Scientist: The target is a DUF6471 domain-containing protein from Sphingomonadales, with this sequence: MPVSYQMPSDRREWQHFVRAYLKAIMLLRGFTYQTLSEALSSKLGVEMHADQLRKLIHRGAFKAEFLLQCAVAMGIESLDMPRFESLTERGKR

The starting minibinder is: SEEEEEEEIKELLKEYRKGPNFDFREFFLEVPMRLLMEIDEDEDLSDEEMERLQKKVKKWYEILRRAAEEAQ

Backbone model:
Amino acid sequence: MPVSYQMPSDRREWQHFVRAYLKAIMLLRGFTYQTLSEALSSKLGVEMHADQLRKLIHRGAFKAEFLLQCAVAMGIESLDMPRFESLTERGKR
Amino acid sequence: SEEEEEEEIKELLKEYRKGPNFDFREFFLEVPMRLLMEIDEDEDLSDEEMERLQKKVKKWYEILRRAAEEAQ
């Protein structure tokens, strides 16, 4: 059976998912909050201390602009779309 | 357990090979996602913990890469 993520069902679950998503990219690319902070500054002129970065990412409420800035800072030109499993939702029915 | 995680990782590889854009490094986000969804629910990870997890992810990624080469 293919591996899929549980579909988030509310704002809190979506925030938890996007938090994990960005952190997962950091792990795959070998970044820490300190090195991501340095890359954001050197490549994009985005000034954010590692502590600020960690808190922002952990909250999971960051804007799509920030996600893209982090991806560019980490040298990524494309983002994988997660595969979601829809367990009980069949649209509005 | 690590044995259950390894089996799940191998299942992920089977699904990924069905896709048209097969790139292990860019498409194996699932491994770190699974790890983070299990341990990062309410806790904020330090840089030291992130480095430890990176080593674990690298091990699992190598397992996936090797398995994909053998299946070709």
């Amino acid at each position: 059976m293919p591996v899929s993520y549980q579909m988030p069902s509310d704002r809190r679950e979506w925030q938890h998912f996007v938090r994990a998503y960005l952190k997962a990219i950091m792990l795959l690319r070998g970044f820490t909050y300190q090195t991501l902070s340095e890359a954001l500054s050197s490549k994009l002129g985005v000034e954010m201390h590692a502590d600020q970065l960690r808190k922002l990412i952990h909250r999971g409420a960051f804007k799509a602009e920030f996600l893209l800035q982090c991806a560019v800072a980490m040298g990524i030109e494309s983002l994988d779309m997660p595969r979601f499993e829809s367990l009980t939702e069949r649209g509005k029915r | 357990s690590e044995e259950e995680e390894e089996e799940e990782i191998k299942e992920l590889l089977k699904e990924y090979r069905k896709g048209p854009n097969f790139d292990f490094r860019e498409f194996f986000l699932e491994v770190p996602m699974r790890l983070l969804m299990e341990i990062d629910e309410d806790e904020d990870l330090s840089d030291e913990e992130m480095e430890r997890l990176q080593k674990k992810v690298k091990k699992w990624y190598e397992i996936l890469r090797r398995a994909a080469e053998e299946a070709q």

All structures and outcomes here are computed predictions, with nothing measured in a lab.

Is complex formation favoured by giving the binder phenylalanine in place of Glu41 and glycine in place of Val57? Loop residue Glu41 rests against the target's His16, while Val57, in helix 3, grazes target Leu27.

Colleague: Disfavoured, the prediction says, so the starting design remains the incumbent. No reliable bound arrangement emerges to explain it, though glycine may destabilise helix 3.

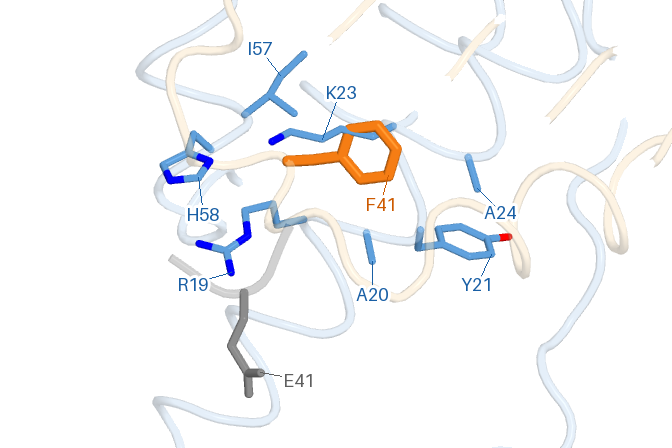
Phenylalanine (orange) in place of Glu41 (gray), overlaid on the earlier pose, with target residues in blue, including Arg19, Lys23 and His58. The close-ups each come from a single predicted structure, whose polar contacts are dashed; the text follows the consensus of the predictions, so the two can differ.

Scientist: Could leucine in place of Phe27 and alanine in place of Glu43 cost the binder some grip? Phe27, in helix 2, has no lasting target contact, and loop residue Glu43 brushes target Lys23 and His58.

Colleague: No, the predicted grip stays about as before, and neither is kept. Ala43's backbone hydrogen-bonds to target Lys23, but binder Asp40 loses its salt bridge there, perhaps an even trade.

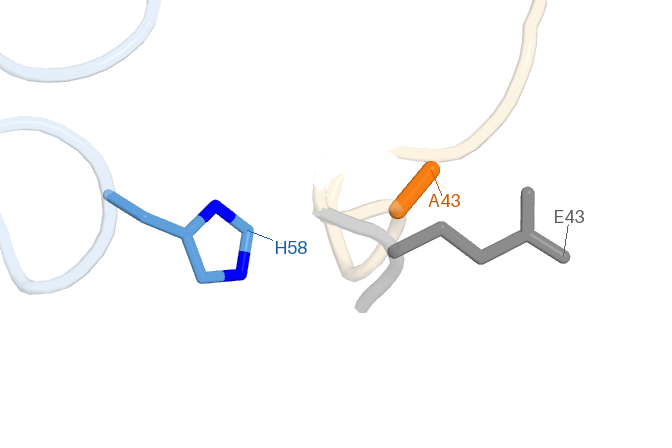
Alanine in place of Glu43, with target His58.

Scientist: Which direction does binding move with phenylalanine in place of both Leu29 and Met50, plus glutamate in place of Gln54? Leu29, in helix 2, meets target Tyr21 and Ala24. In helix 3, Met50 and Gln54 flank target Leu27, and Gln54 hydrogen-bonds to target Phe31's backbone.

Colleague: Downward, as modelled, so the incumbent stays. The pose is too uncertain to read, though the rings may be too bulky.

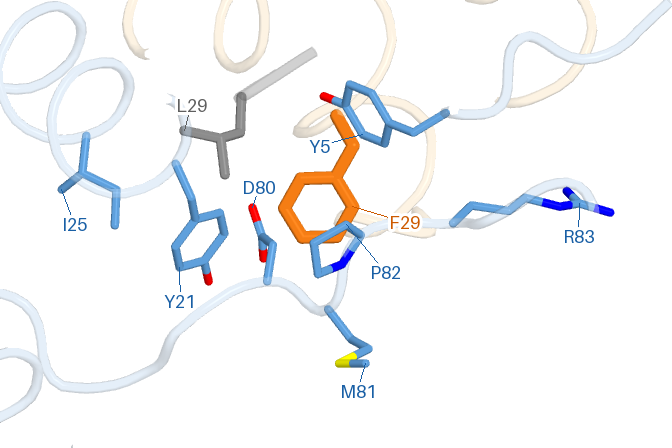
Phenylalanine in place of Leu29, overlaid on the earlier pose, with target Tyr21, Asp80 and Met81.

Scientist: What does aspartate in place of Ser46, a loop residue without a steady target partner, do to affinity?

Colleague: It raises predicted affinity, making this design the incumbent. Asp46 only grazes target Arg54, so the benefit may come from charge attraction or a steadier loop before helix 3.

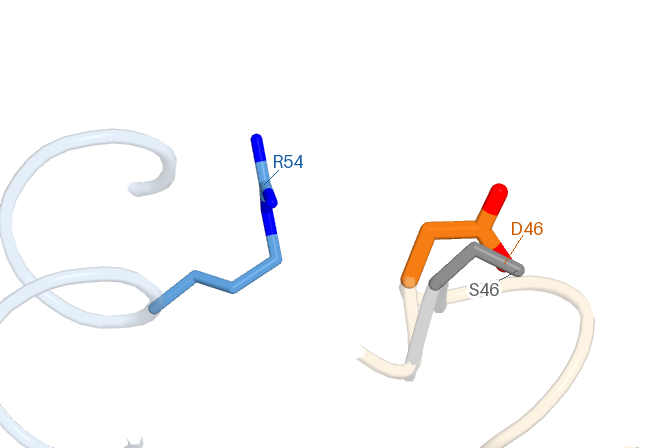
Aspartate in place of Ser46, with target Arg54.

Scientist: Does aspartate in place of both Glu15 and Glu41 push affinity up or down? Glu15, in helix 1, has no regular contact, and Glu41 leans on target His16.

Colleague: Neither direction, by the prediction, so both are dropped. Asp41 trades that contact for a backbone hydrogen bond to target Arg19, suggesting that this packing on His16 is replaceable.

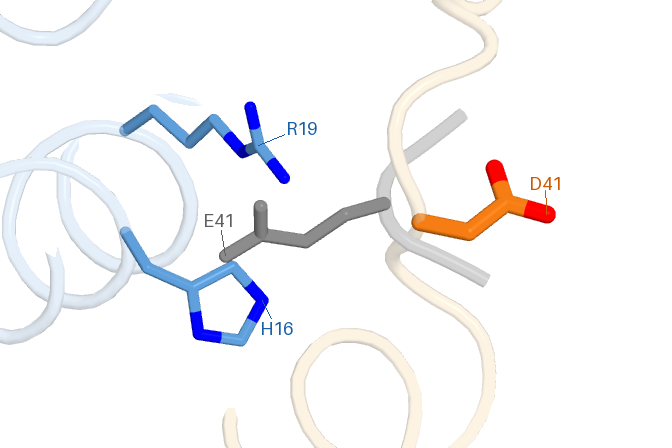
Aspartate in place of Glu41, with target His16 and Arg19.

Scientist: How would binding shift with valine in place of Pro32 and isoleucine in place of Leu45? Pro32, in helix 2, sits against target Ala24, and loop residue Leu45 skims target Tyr33 and Arg54.

Colleague: It is predicted to strengthen greatly, and both mutations join the incumbent. Val32 covers target Ala24, Leu27 and Leu28, while Ile45 stays peripheral. Binder Arg25 gains a salt bridge to target Asp80. Valine plausibly suits this nonpolar patch and restores a helical hydrogen bond that proline cannot donate, but neither mutation is tested alone.

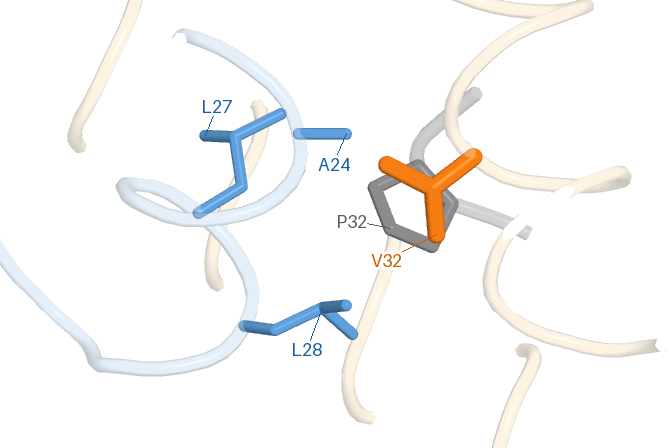
Valine in place of Pro32, with target Ala24, Leu27 and Leu28.

Scientist: Is the complex favoured by glycine in place of Lys18, methionine in place of Glu43 and asparagine in place of Asp47? Lys18, in helix 1, has no target partner, and Glu43 brushes target His58. Asp47, in helix 3, meets target Thr32 and hydrogen-bonds to the backbone of target Tyr33 and Gln34.

Colleague: Disfavoured in the prediction, so none is kept. Asn47 retains the hydrogen bonds but leaves Thr32, while Gly18 and Met43 add nothing. A negative charge may suit those backbone amides better, or glycine may loosen helix 1.

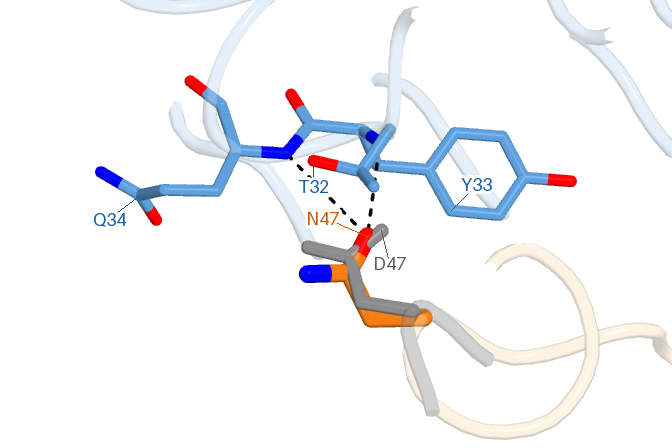
Asparagine in place of Asp47, with target Thr32, Tyr33 and Gln34.

Scientist: Could methionine in place of Glu15, which now just reaches target Arg90, loosen the grip?

Colleague: No, the computed grip is much the same, and the incumbent stands. Met15 finds no lasting contact, consistent with a peripheral position.

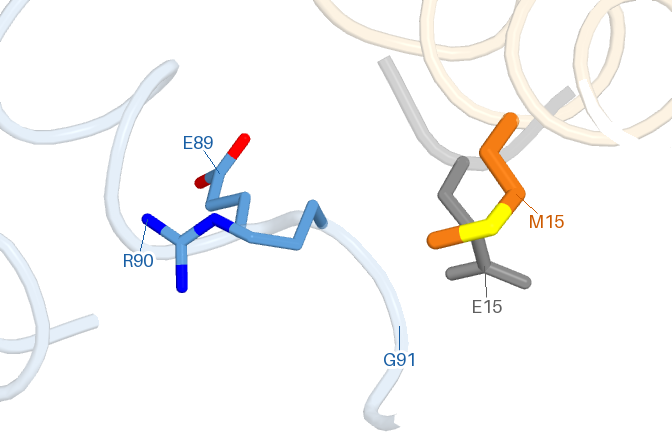
Methionine in place of Glu15, with target Glu89, Arg90 and Gly91.

Scientist: Where does binding move with leucine in place of Phe28, glutamine in place of Glu30 and isoleucine in place of Met50? In helix 2, Phe28 touches target Leu28, while Glu30 meets target Pro82, Leu87 and Arg83's backbone. Met50 covers target Met26, Leu27 and Tyr33.

Colleague: Predicted binding stays roughly flat, so none carries forward. Gln30 adds hydrogen bonds with target Val3 and Tyr5. The new leucine and isoleucine preserve much of the nonpolar packing, which may explain the tolerance.

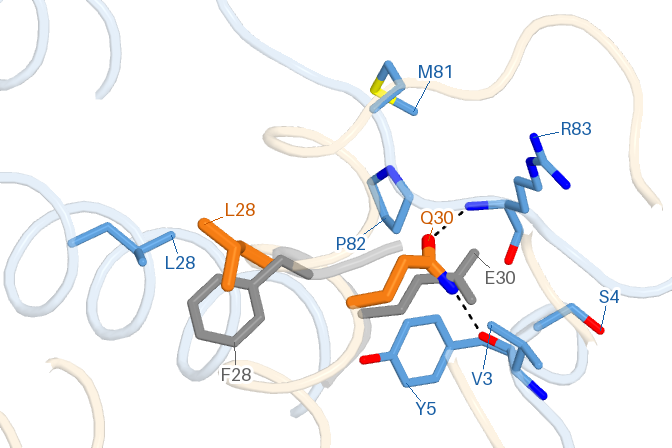
Glutamine in place of Glu30 and leucine in place of Phe28, with target Val3, Tyr5, Leu28 and Arg83.

Scientist: What happens to affinity with histidine in place of Tyr16, isoleucine in place of Glu30 and glutamate in place of Asp44? Tyr16, in helix 1, and Glu30 both contact target Arg83, and loop residue Asp44 pairs with target Arg54.

Colleague: Expected affinity hardly changes, and the incumbent stays. His16 shifts to target Val3, Ile30 retains target Pro82, and Glu44 keeps the salt bridge, where charge seems to matter more than length.

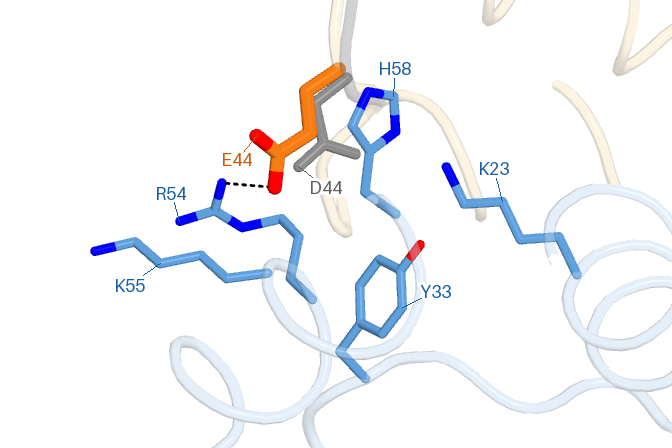
Glutamate in place of Asp44, with target Arg54 and His58.

Scientist: Do alanine in place of Pro20 and proline in place of Val57 push affinity up or down? Loop residue Pro20 makes a backbone hydrogen bond to target Arg83, and Val57 grazes target Leu27 and Leu28.

Colleague: Far down, as computed, so both are discarded. Ala20 loses that bond, and Pro57 only skims Leu28. Proline probably distorts helix 3, although the loop mutation may contribute.

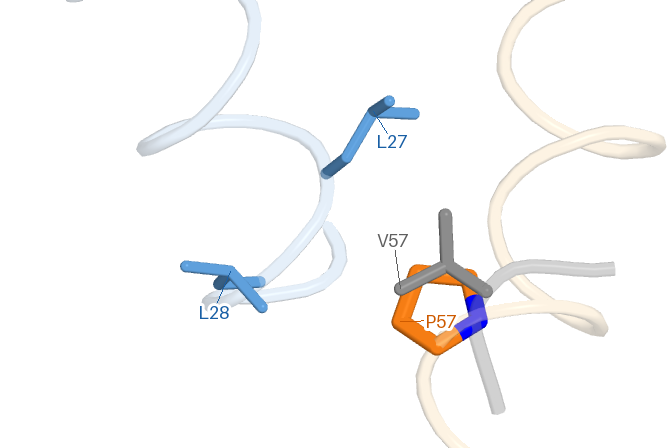
Proline in place of Val57, with target Leu27 and Leu28.

Scientist: How would binding shift with arginine in place of Leu36 and leucine in place of Met37, both in helix 2? Leu36 nestles among target Ala20, Lys23, Ala24 and Leu27, and Met37 meets target His16 and Ala20.

Colleague: It is expected to weaken, so the incumbent holds. Leu37 contacts target Tyr5 and Ala20. Arg36 keeps the old neighbours but brings positive charge into a largely nonpolar site beside target Lys23, a plausible cause.

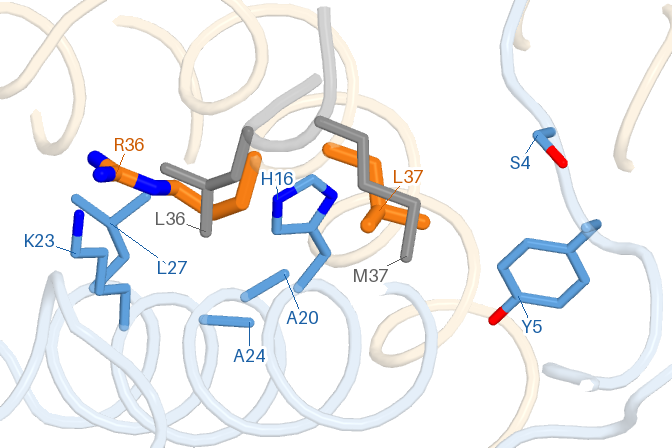
Arginine in place of Leu36 and leucine in place of Met37, with target Ala20, Lys23 and Leu27.

Scientist: Is complex formation favoured by phenylalanine in place of Tyr16 and aspartate in place of Glu43? Tyr16 lies against target Arg83, and Glu43 brushes target His58.

Colleague: Modelled formation is essentially unaffected, and neither is kept. Both contacts fade, suggesting that they contribute little.

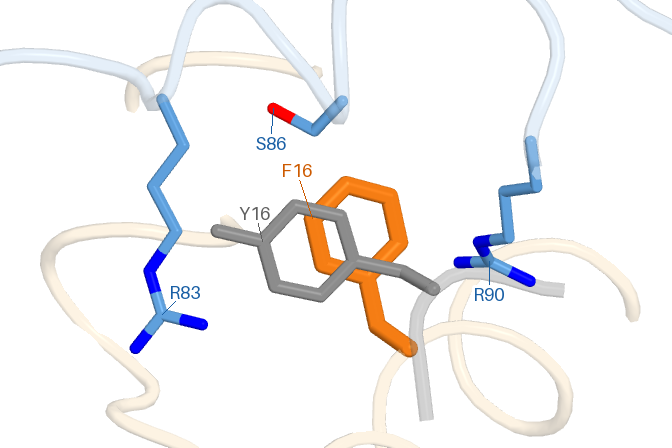
Phenylalanine in place of Tyr16, with target Arg83, Ser86 and Arg90.

Scientist: Could aspartate in place of Glu15, alone this time, cost some grip, given Glu15's glancing contact with target Arg90?

Colleague: No, the predicted grip is about level, so the incumbent remains. Asp15 grazes target Met1 instead, again suggesting a tolerant position.

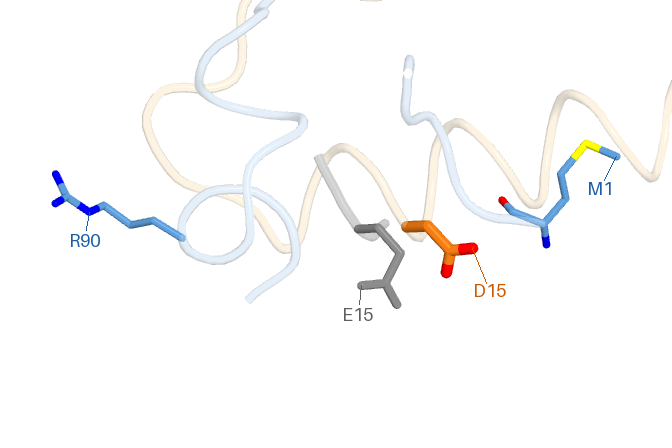
Aspartate in place of Glu15, with target Met1 and Arg90.

Scientist: Which way does binding move with aspartate in place of Lys18, leucine in place of Met33 and glutamine in place of Arg34? Lys18 has no target partner. In helix 2, Met33 fits against target Phe17, Ala20, Tyr21 and Pro82, and Arg34 touches target Leu87.

Colleague: Downward in the prediction, so none is adopted. Leu33 keeps those neighbours and, like Gln34, reaches target Tyr5, but binder Leu29 loses target Tyr21 and Met81. Branched leucine may fit less well than flexible methionine. However, both designs replacing Lys18 fare worse, so it may matter indirectly.

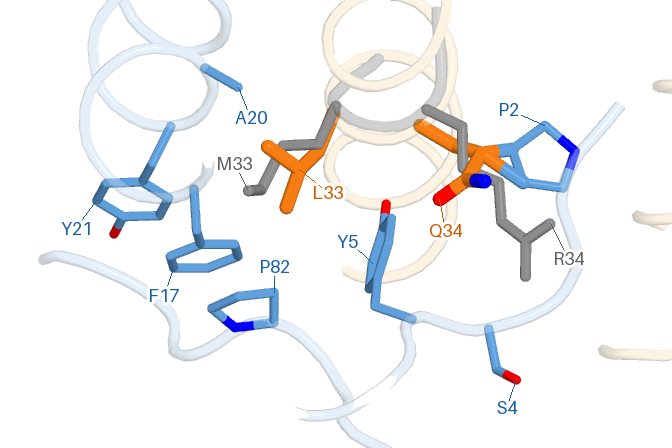
Leucine in place of Met33 and glutamine in place of Arg34, with target Tyr5, Phe17 and Tyr21.

Scientist: What do isoleucine in place of Leu53 and tryptophan in place of Val57 do to affinity? Both sit in helix 3, Leu53 pressing on target Leu27 and Val57 just reaching it.

Colleague: They sharply reduce predicted affinity and are dropped. Ile53 still meets Leu27, Trp57 has no steady target contact, and binder Val32 loses target Leu28. The large ring may disturb how the binder's helices fit together.

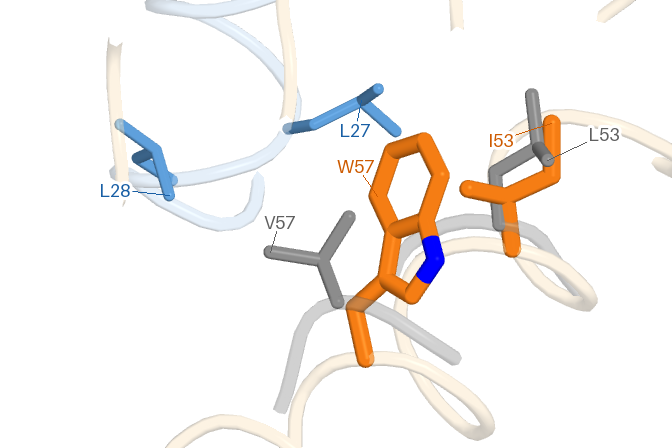
Isoleucine in place of Leu53 and tryptophan in place of Val57, with target Leu27 and Leu28.

Scientist: Does affinity go up or down with arginine in place of Leu29, lysine in place of Glu30 and serine in place of Asp47? Leu29 contacts target Tyr21, Asp80 and Met81, Glu30 meets target Pro82 and Arg83, and Asp47 holds target Thr32 through Gln34.

Colleague: Steeply down, as modelled, leaving the incumbent in place. Arg29 moves to target Leu28, Lys30 moves to target Val3, and Ser47 loses the backbone hydrogen bonds. Disrupting separate anchors together probably explains the size of the drop.

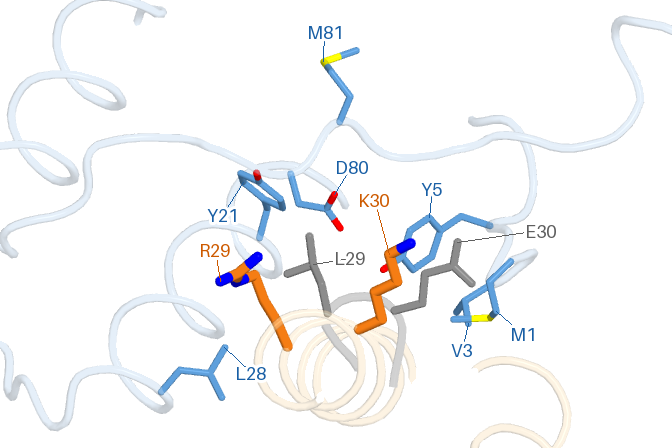
Arginine in place of Leu29 and lysine in place of Glu30, with target Val3, Tyr21 and Leu28.

Scientist: How would binding shift with glutamate in place of Tyr16, arginine in place of Glu26 and glutamine in place of Glu30? All the old residues contact target Arg83, Glu26 through a salt bridge from helix 2.

Colleague: It is predicted to strengthen, and this becomes the incumbent. Glu16 takes over the salt bridge and touches target Val3. Gln30 lies against target Val3, Tyr5 and Pro82 while hydrogen-bonding to Arg83's backbone. These gains may outweigh Arg26's like charge beside Arg83, but none earns sole credit, and Gln30 also appears in an earlier, neutral design.

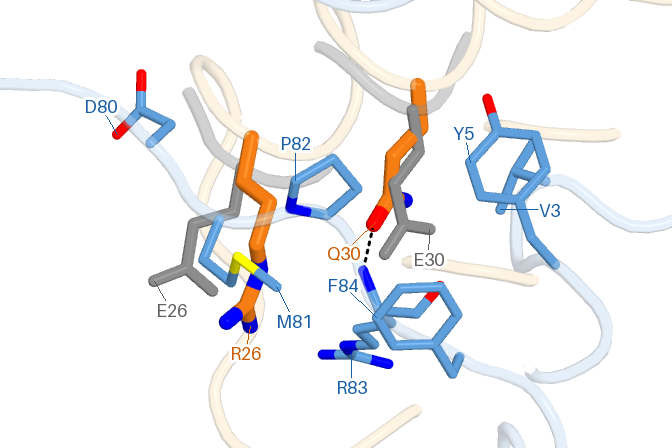
Glutamine in place of Glu30 and arginine in place of Glu26, with target Val3, Tyr5, Pro82 and Arg83.

Scientist: Is the complex favoured by glutamate in place of each of Met37, Asp40 and Asp44? Met37 now touches target Tyr5, Phe17 and Ala20, while the loop aspartates pair with target Lys23 and Arg54, respectively.

Colleague: Predicted formation is about unchanged, so the incumbent stays. Both salt bridges survive, and Glu37 hydrogen-bonds to Tyr5, perhaps offsetting its lost contact with Phe17.

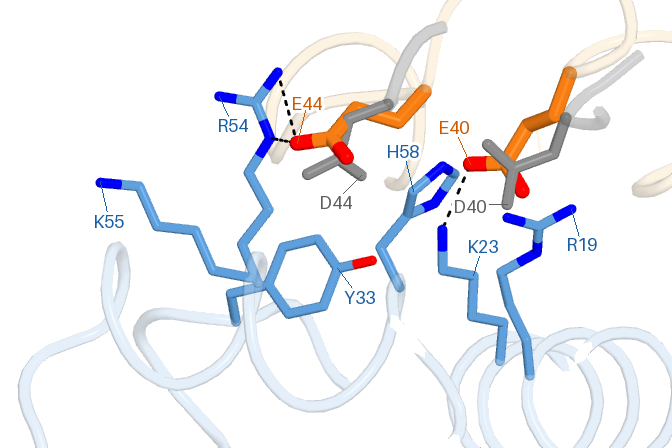
Glutamate in place of both Asp44 and Asp40, with target Lys23, Arg54 and His58.

Scientist: Which design is best overall?

Colleague: The incumbent, carrying Glu16, Arg26, Gln30, Val32, Ile45 and Asp46. It is predicted to bind far better than the start, with a confidently modelled interface. Its sequence is: SEEEEEEEIKELLKEERKGPNFDFRRFFLQVVMRLLMEIDEDEDIDDEEMERLQKKVKKWYEILRRAAEEAQ

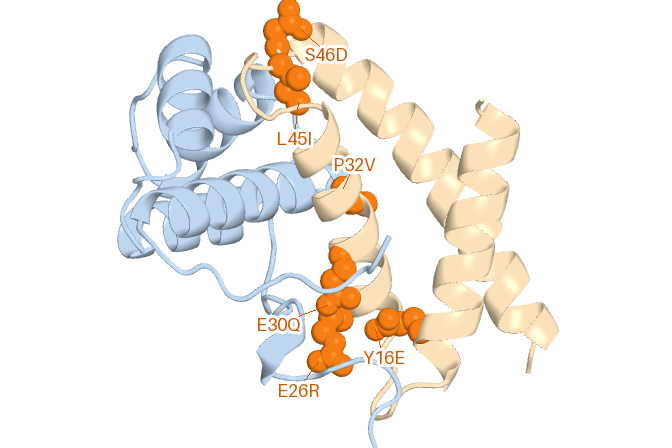
The whole final complex, target pale blue and binder pale orange, with side chains that differ from the start as orange spheres.

Scientist: What does this target want from a binder?

Colleague: The predictions favour a nonpolar face on helix 2, with Leu29, Val32, Met33 and Leu36 covering the target helix from Phe17 to Leu28, and binder Met50 and Leu53 closing around target Leu27. Around that core, they favour acids at binder positions 16, 40 and 44, facing target Arg83, Lys23 and Arg54, plus Asp46, the only gain shown in isolation. Binder Arg25 pairs with target Asp80, while binder Gln30, Asp47 and Gln54 hydrogen-bond to the target's backbone.

Binder positions 15 and 43 look tolerant. The predictions argue against arginine at 29 or 36, replacing Asp47, and glycine, proline or tryptophan at 57, though each warning comes from designs with several mutations.